The target is a JAB domain-containing protein from Bacillaceae, possibly a single domain of it: MNFNINPLGVIKISDNVLSKFQQYYQTEKGDSEAGGVLMGRFIRFSHDVVVDHITTPMNRDIRKRCFFKKNRDDHQKVIQAIWEESKGTCNYLGEWHTHPERHPTPSGHDIKEWKRVLRNTKCDSNELFFVIVGTESIGVWVGFRTNLELQKLTRS

The starting design is an 80-residue minibinder: SFAEIIKKMGPKEFLLISMPEEAKLKRDEDADEEELEEDEKLWEEMKKEKEEFKKEFEKYYELAKKILEESGLDEEELEQ

Folding the sequences together gives this model.
Amino acid sequence: MNFNINPLGVIKISDNVLSKFQQYYQTEKGDSEAGGVLMGRFIRFSHDVVVDHITTPMNRDIRKRCFFKKNRDDHQKVIQAIWEESKGTCNYLGEWHTHPERHPTPSGHDIKEWKRVLRNTKCDSNELFFVIVGTESIGVWVGFRTNLELQKLTRS
Amino acid sequence: SFAEIIKKMGPKEFLLISMPEEAKLKRDEDADEEELEEDEKLWEEMKKEKEEFKKEFEKYYELAKKILEESGLDEEELEQ
């Protein structure tokens, strides 16, 4: 599943990641919000990005119907393990969470949290990606660390 | 190891990967001075590891290029 990055480039969500998202769809009334981090690789001589891995809810995460807060240390350990195993070629790309609606839009809380992530993540890239998984569609946004702007990406 | 990475994804796909970078470190906005110092120390350690990864990556990047240049049959075998 591909999304366009302006002015050039594509972010691809790999099939294994899409399959993991399906496990966390909030299709039932009691389903808790899920979330985690996105991990993947940058493609040489392009602006292309591939999401190869995600983290998923862990025991110390806080989960409610419309609220997800990941345990920082637990997810950071997974980020570093994947980074070391890949010898630095698979890295943190941003974050994902679920919504119970069919076609997700970010809440004011989501926007505030994404801007917080953009300010506080120590990384080389200027861009981070944010995914909301609805019950029928997936929304993808890019955020820019220099100006805290967010842009919804269009599916390719 | 990069040999295992190349075997898993194939040399074509490996040649498309960008150079290794530092692991991204998430910070709490309200971290205290001790937490910030620990994060900075971890970042410096990851920079050292990244430099070793870069040296190894360059070696295997050249190897993957040679594999593709030497045979179309090897290219087909690796894709399967």

At the site, a loop and short strand of the binder run from target Phe42 and Arg44, past Gly88 and Asn91, to the stretch from Lys122 to Asp124. The binder's third helix lies along target Gln80, Trp83, Lys87 and Thr89. Every structure and every shift in binding described here comes from computation, with no experiment to confirm it. Each round mutates the parent sequence, meaning the best design so far.

Problem: Binder Glu79, at the end of the third helix, has no lasting contact with the target. What does Glu79→Leu do?

Solution: The prediction is essentially unchanged, and the parent sequence stays. Leucine finds no steady partner either, so the position is probably too remote for its charge to matter.

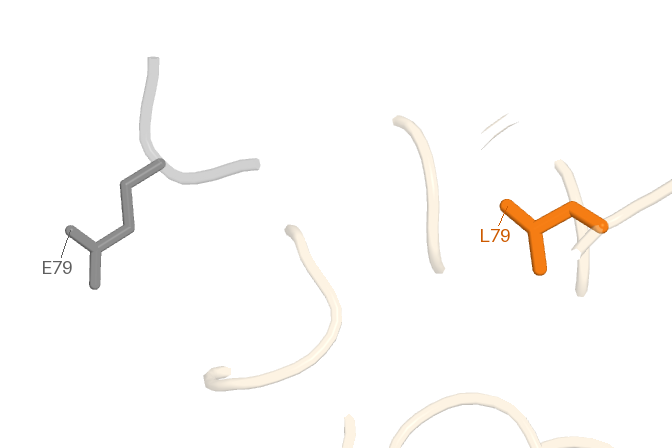
Glu79→Leu, with the old binder overlaid on the new pose, the old side chain gray and the new one orange; target residues, blue in close-ups, are too distant to appear. The close-ups each come from a single predicted structure, whose polar contacts are dashed; only those that persist from model to model count as bonds in the text.

Problem: Binder Tyr61, in the third helix, rests against target Arg44. How does Tyr61→Trp fare?

Solution: It comes out far behind in the prediction and is dropped. The variant cannot be placed reliably on the target, so its contacts are unknown. Aromatic rings often stack well on arginine, but the larger indole may not fit here.

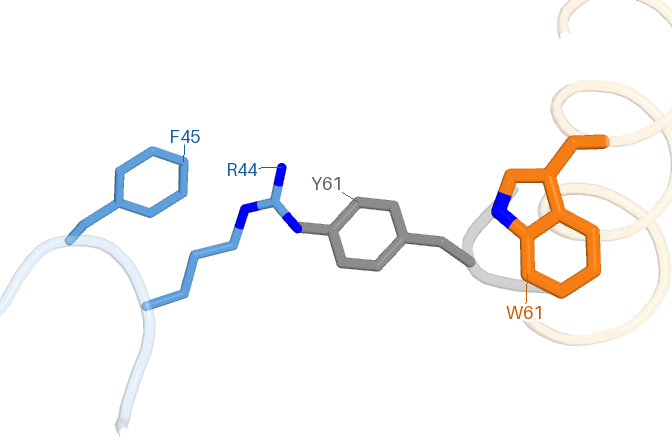
Tyr61→Trp, overlaid on the earlier pose, with target Arg44 and Phe45.

Problem: One turn away, binder Phe57 lies against target Thr89. What follows from Phe57→Glu?

Solution: The mutation is predicted to destabilize the complex, so phenylalanine stays. No dependable binding arrangement emerges. A ring can cover threonine's methyl group, whereas a carboxylate would presumably be costly to shield from water.

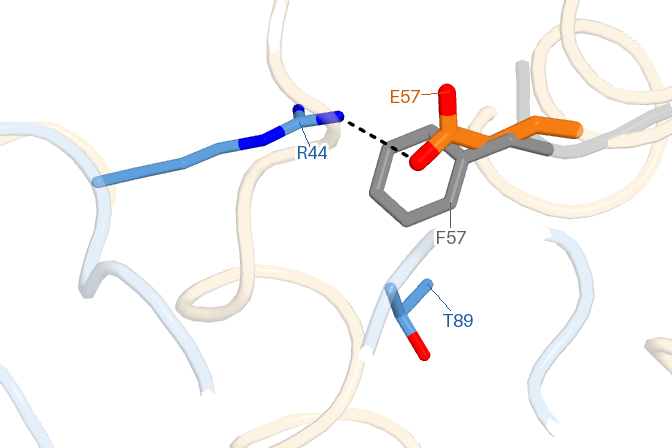
Phe57→Glu beside target Arg44 and Thr89.

Problem: Binder Phe53, also in the third helix, touches target Trp83, Lys87 and Gly88. What is the effect of Phe53→Asp?

Solution: The variant falls far behind in the prediction and is discarded. Its position on the target is uncertain. Short, charged aspartate probably cannot replace the broad nonpolar face that meets the tryptophan and the lysine's carbon chain.

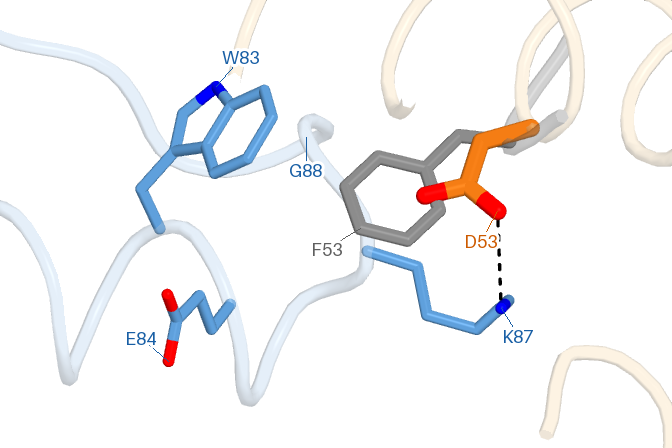
Phe53→Asp among target Trp83, Glu84, Lys87 and Gly88.

Problem: In the first helix, binder Phe2 leans on target Lys87. What happens with Phe2→Trp?

Solution: The two designs are about level in the prediction, and the parent sequence stands. Tryptophan touches target Thr89 as well as Lys87, and binder Asp28 gains a salt bridge to target Arg116. Binder Glu56, however, loses its bridge to Lys87, so gains and losses may cancel.

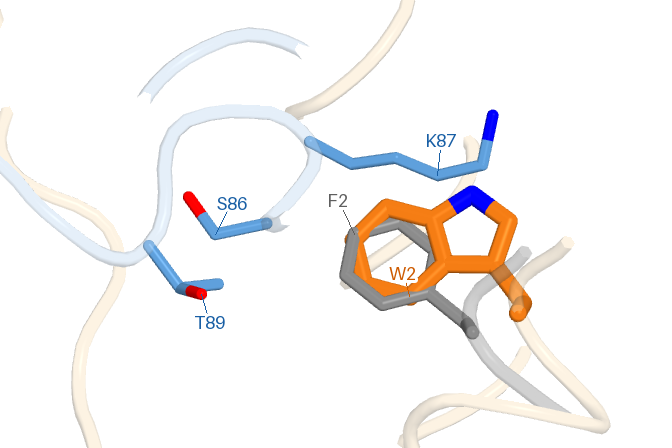
Phe2→Trp near target Ser86, Lys87 and Thr89.

Problem: Binder Glu22, in the strand, hydrogen-bonds through its backbone to target Asn91 and sits near the similarly charged target Asp124. Where does Glu22→Met leave the design?

Solution: It comes out ahead in the prediction and becomes the parent sequence. Methionine lies against target Trp83, and its backbone now hydrogen-bonds to Asp124. Next door, binder Ala23 gains a backbone bond to Asn91 and contact with target Cys123. Removing the repulsion while adding nonpolar contact likely lets the strand settle against the target.

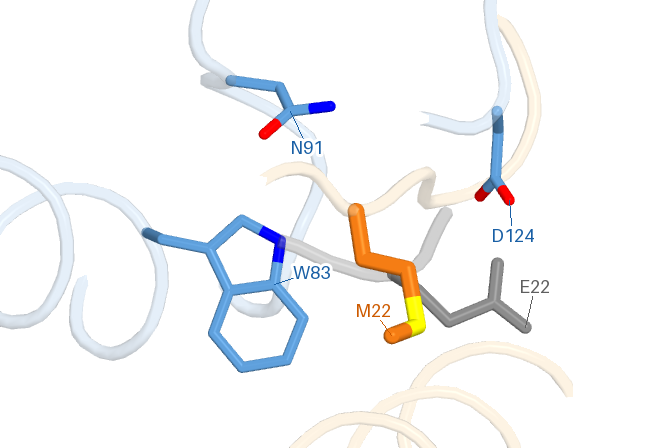
Glu22→Met with target Trp83, Asn91 and Asp124.

Problem: Binder Phe57 still covers target Thr89. How does Phe57→Ser compare?

Solution: Serine is predicted to destabilize the complex severely and is not kept. No trustworthy model of its contacts results. Since both a charged and a small neutral replacement lose ground, the ring's nonpolar bulk seems to be what counts.

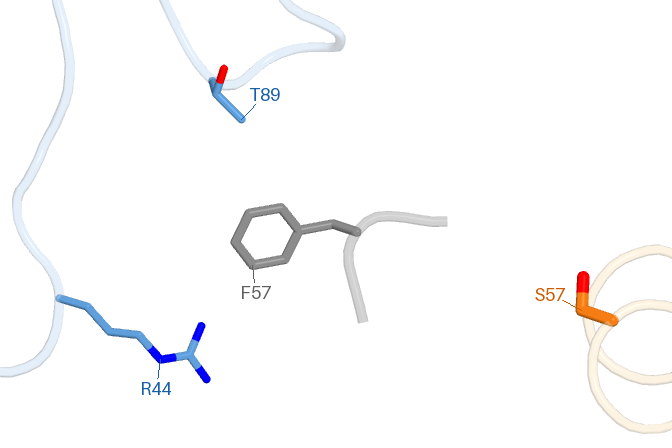
Phe57→Ser, superimposed on the earlier pose, with target Arg44 and Thr89.

Problem: Binder Glu13, in the second helix, pairs with target Arg41 in the starting design but has no persistent partner in the current parent sequence. What comes of Glu13→Gln?

Solution: Predicted binding hardly moves, so glutamate remains. Glutamine makes no lasting contact either, suggesting that this charge contributes little.

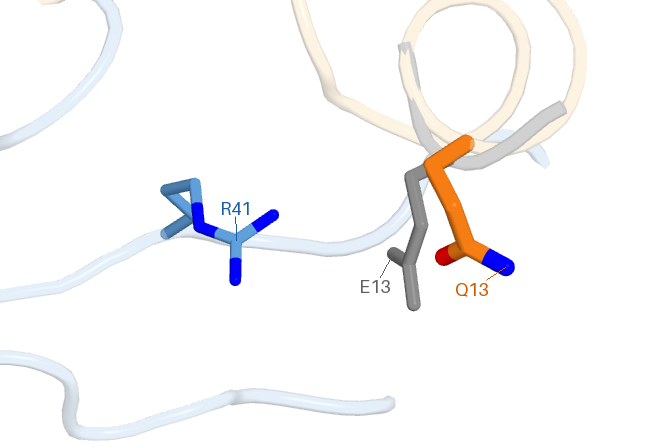
Glu13→Gln near target Arg41.

Problem: Binder Pro20, in the loop before the strand, sits against target Gly88. What does Pro20→Glu bring?

Solution: The prediction puts it far behind, and proline stays. The variant has no reliable placement from which to read contacts. Proline restricts the backbone and may hold this loop in shape, while glutamate adds both flexibility and charge.

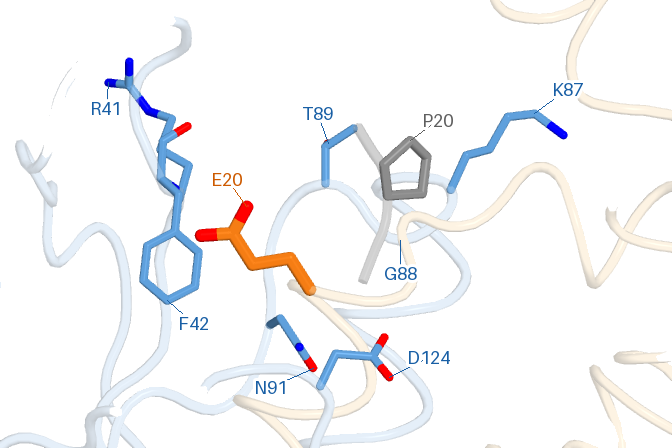
Pro20→Glu, overlaid on the earlier pose, amid target residues including Phe42, Gly88, Thr89 and Asp124.

Problem: Binder Glu21, in the same loop, touches target Phe42 and Asp124, and its backbone hydrogen-bonds to target Trp83 and Gly88. How does Glu21→Lys turn out?

Solution: Lysine is predicted to stabilize the complex and joins Met22 in the parent sequence. It keeps the same contacts, while binder Ala23 loses its bond to target Asn91, so contacts alone do not explain the gain. A plausible cause is the removal of a negative charge beside Asp124 while the side chain stays polar.

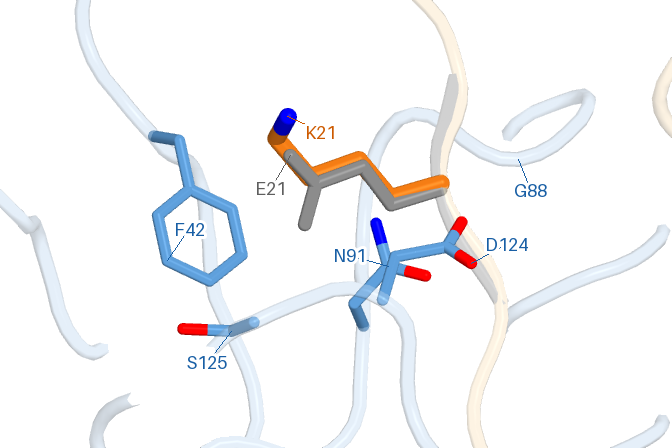
Glu21→Lys among target Phe42, Gly88, Asn91, Asp124 and Ser125.

Problem: Binder Ile5, in the first helix, meets target Ser86. What does Ile5→Leu change?

Solution: Little changes in the prediction, and isoleucine is retained. Leucine leaves Ser86 and only grazes target Thr89, which suggests that the original contact is a minor one.

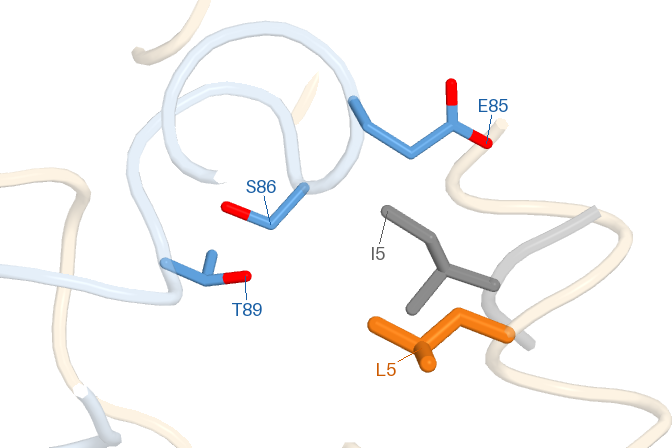
Ile5→Leu near target Glu85, Ser86 and Thr89.

Problem: Binder Ser18, in the loop, touches target Phe42, pairs backbones with it, and also hydrogen-bonds to the main chain of target Phe42 and Arg44. What about Ser18→Asn?

Solution: The computed result is roughly a tie, leaving serine in place. Asparagine keeps the backbone pairing and rests against both residues but lacks the other hydrogen bonds. The added packing may compensate, or the backbone pairing may matter most.

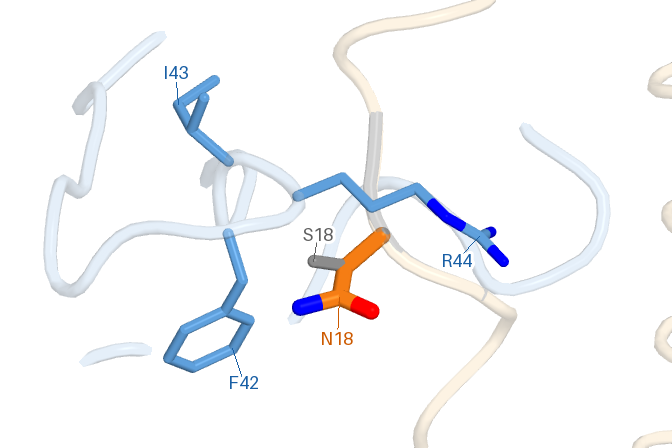
Ser18→Asn alongside target Phe42, Ile43 and Arg44.

Problem: Binder Lys24, in the strand, lies near two positive target residues, Arg72 and Lys122, touching the latter and pairing with its backbone. What results from Lys24→Glu?

Solution: The charge reversal comes out about even in the prediction and is not adopted. Glutamate keeps the backbone pairing and forms a salt bridge with Arg72, while binder Lys26 loses its backbone bond to that arginine. The new bridge may merely replace one interaction with another.

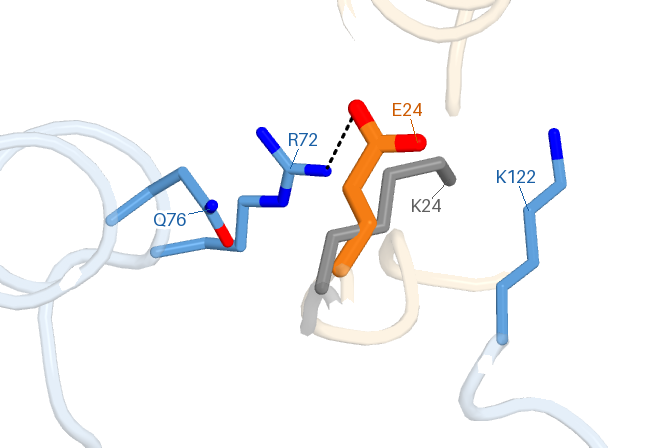
Lys24→Glu with target Arg72, Gln76 and Lys122.

Problem: Binder Lys21 contacts target Phe42 and Asp124, with backbone bonds to target Trp83 and Gly88. How does Lys21→Gln fare?

Solution: Predicted stability is much the same, and lysine stays. Glutamine preserves all these contacts, and binder Ala23 regains its bond to target Asn91. This suggests that the earlier gain owes more to losing glutamate than to acquiring a positive charge.

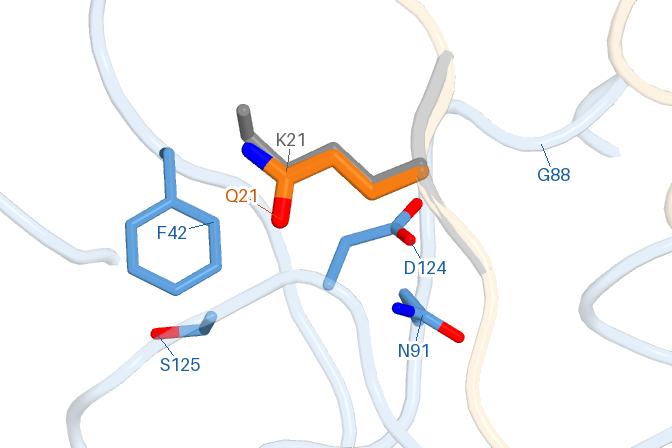
Lys21→Gln among target Phe42, Gly88, Asn91, Asp124 and Ser125.

Problem: Just past the strand, binder Lys26 forms a salt bridge with target Glu113, touches target Arg116, Val117 and Asn120, and bonds through its backbone to target Arg72. What does Lys26→Gly do?

Solution: Glycine comes out ahead in the prediction and is carried forward. Only the backbone bond survives at this position. Elsewhere, binder Trp43 gains contact with target Cys123, binder Lys24 no longer has its charge close to target Lys122, and binder Glu29 loses a salt bridge to Arg116. The contacts offer no clear explanation, though glycine's flexibility may let neighbouring residues sit more comfortably.

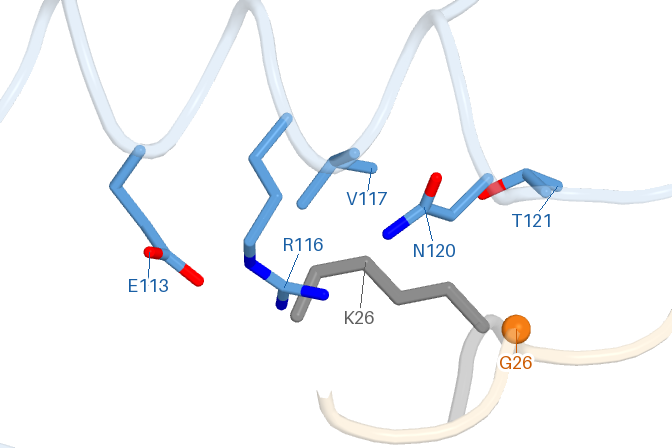
Lys26→Gly with target Glu113, Arg116, Val117, Asn120 and Thr121.

Problem: Binder Lys21 still touches target Phe42 and Asp124 and bonds to target Trp83 and Gly88. What follows from Lys21→Leu?

Solution: This mutation is predicted to destabilize the complex greatly and is rejected. The binder shifts, and the leucine's backbone bonds to target Asn91 and Asp124 instead. Binder Phe2 and Ile5 lose their contacts with target Ser86, Lys87 and Thr89. A branched, nonpolar side chain apparently suits this spot less than flexible, polar lysine or glutamine.

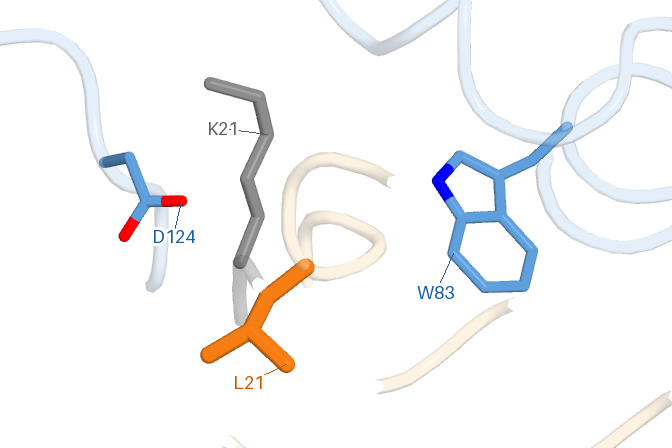
Lys21→Leu, with the old binder overlaid on the new pose, near target Trp83 and Asp124.

Problem: Binder Phe53 lies against target Trp83, Lys87 and Gly88. How does Phe53→Tyr compare?

Solution: Neither design leads clearly in the prediction, so phenylalanine remains. Tyrosine meets the same residues, and binder Leu42 picks up contact with target Gln76. Set beside the aspartate result, this points to the aromatic ring as the useful feature.

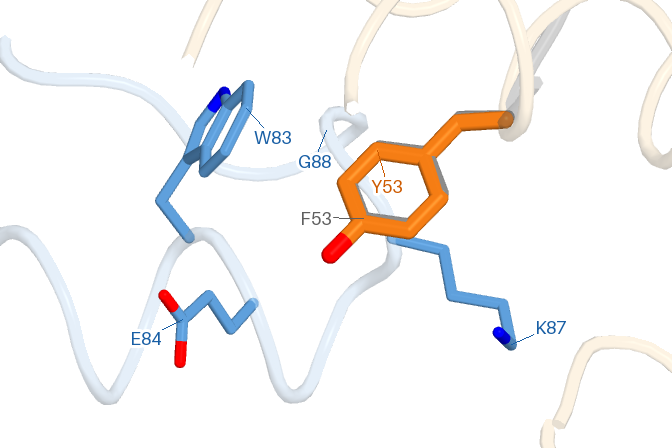
Phe53→Tyr among target Trp83, Glu84, Lys87 and Gly88.

Problem: Binder Glu29, in the loop after the strand, now only brushes target Arg116. What is the effect of Glu29→Asp?

Solution: The prediction holds about steady, and the parent sequence is unchanged. Aspartate and the backbone of binder Arg27 both form hydrogen bonds to target Asn120. Such bonds in a loop may be worth little more than the bonds to water they replace.

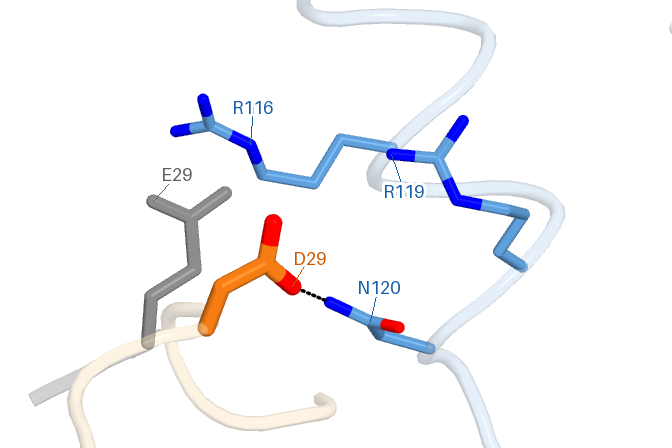
Glu29→Asp near target Arg116, Arg119 and Asn120.

The best design overall carries Glu21→Lys, Glu22→Met and Lys26→Gly, and comes out far ahead of the start in the prediction, with a confidently modelled interface: SFAEIIKKMGPKEFLLISMPKMAKLGRDEDADEEELEEDEKLWEEMKKEKEEFKKEFEKYYELAKKILEESGLDEEELEQ

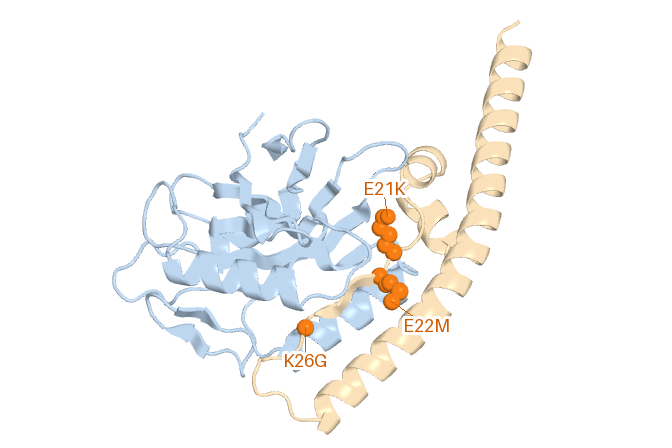
The whole final complex, with the target pale blue, the binder pale orange and the side chains that differ from the start as orange spheres.

Against this target, the predictions favor a row of aromatic residues on the binder's third helix. Position 53 takes phenylalanine or tyrosine against target Trp83, Lys87 and Gly88, while binder Phe57 covers target Thr89 and binder Tyr61 meets target Arg44. They disfavor aspartate at 53, glutamate or serine at 57, and the bulkier tryptophan at 61.

In the binder's loop and strand, where many of the hydrogen bonds come from the backbone, the predictions favor proline over glutamate at 20, methionine at 22 against target Trp83, and glycine at 26. Position 21 does best with a long, polar side chain such as lysine or glutamine. Leucine there is best avoided, as is glutamate at either 21 or 22, close to target Asp124. The mutations tried at binder positions 2, 5, 13, 18, 24, 29 and 79 make little predicted difference, even where they add a salt bridge or hydrogen bond.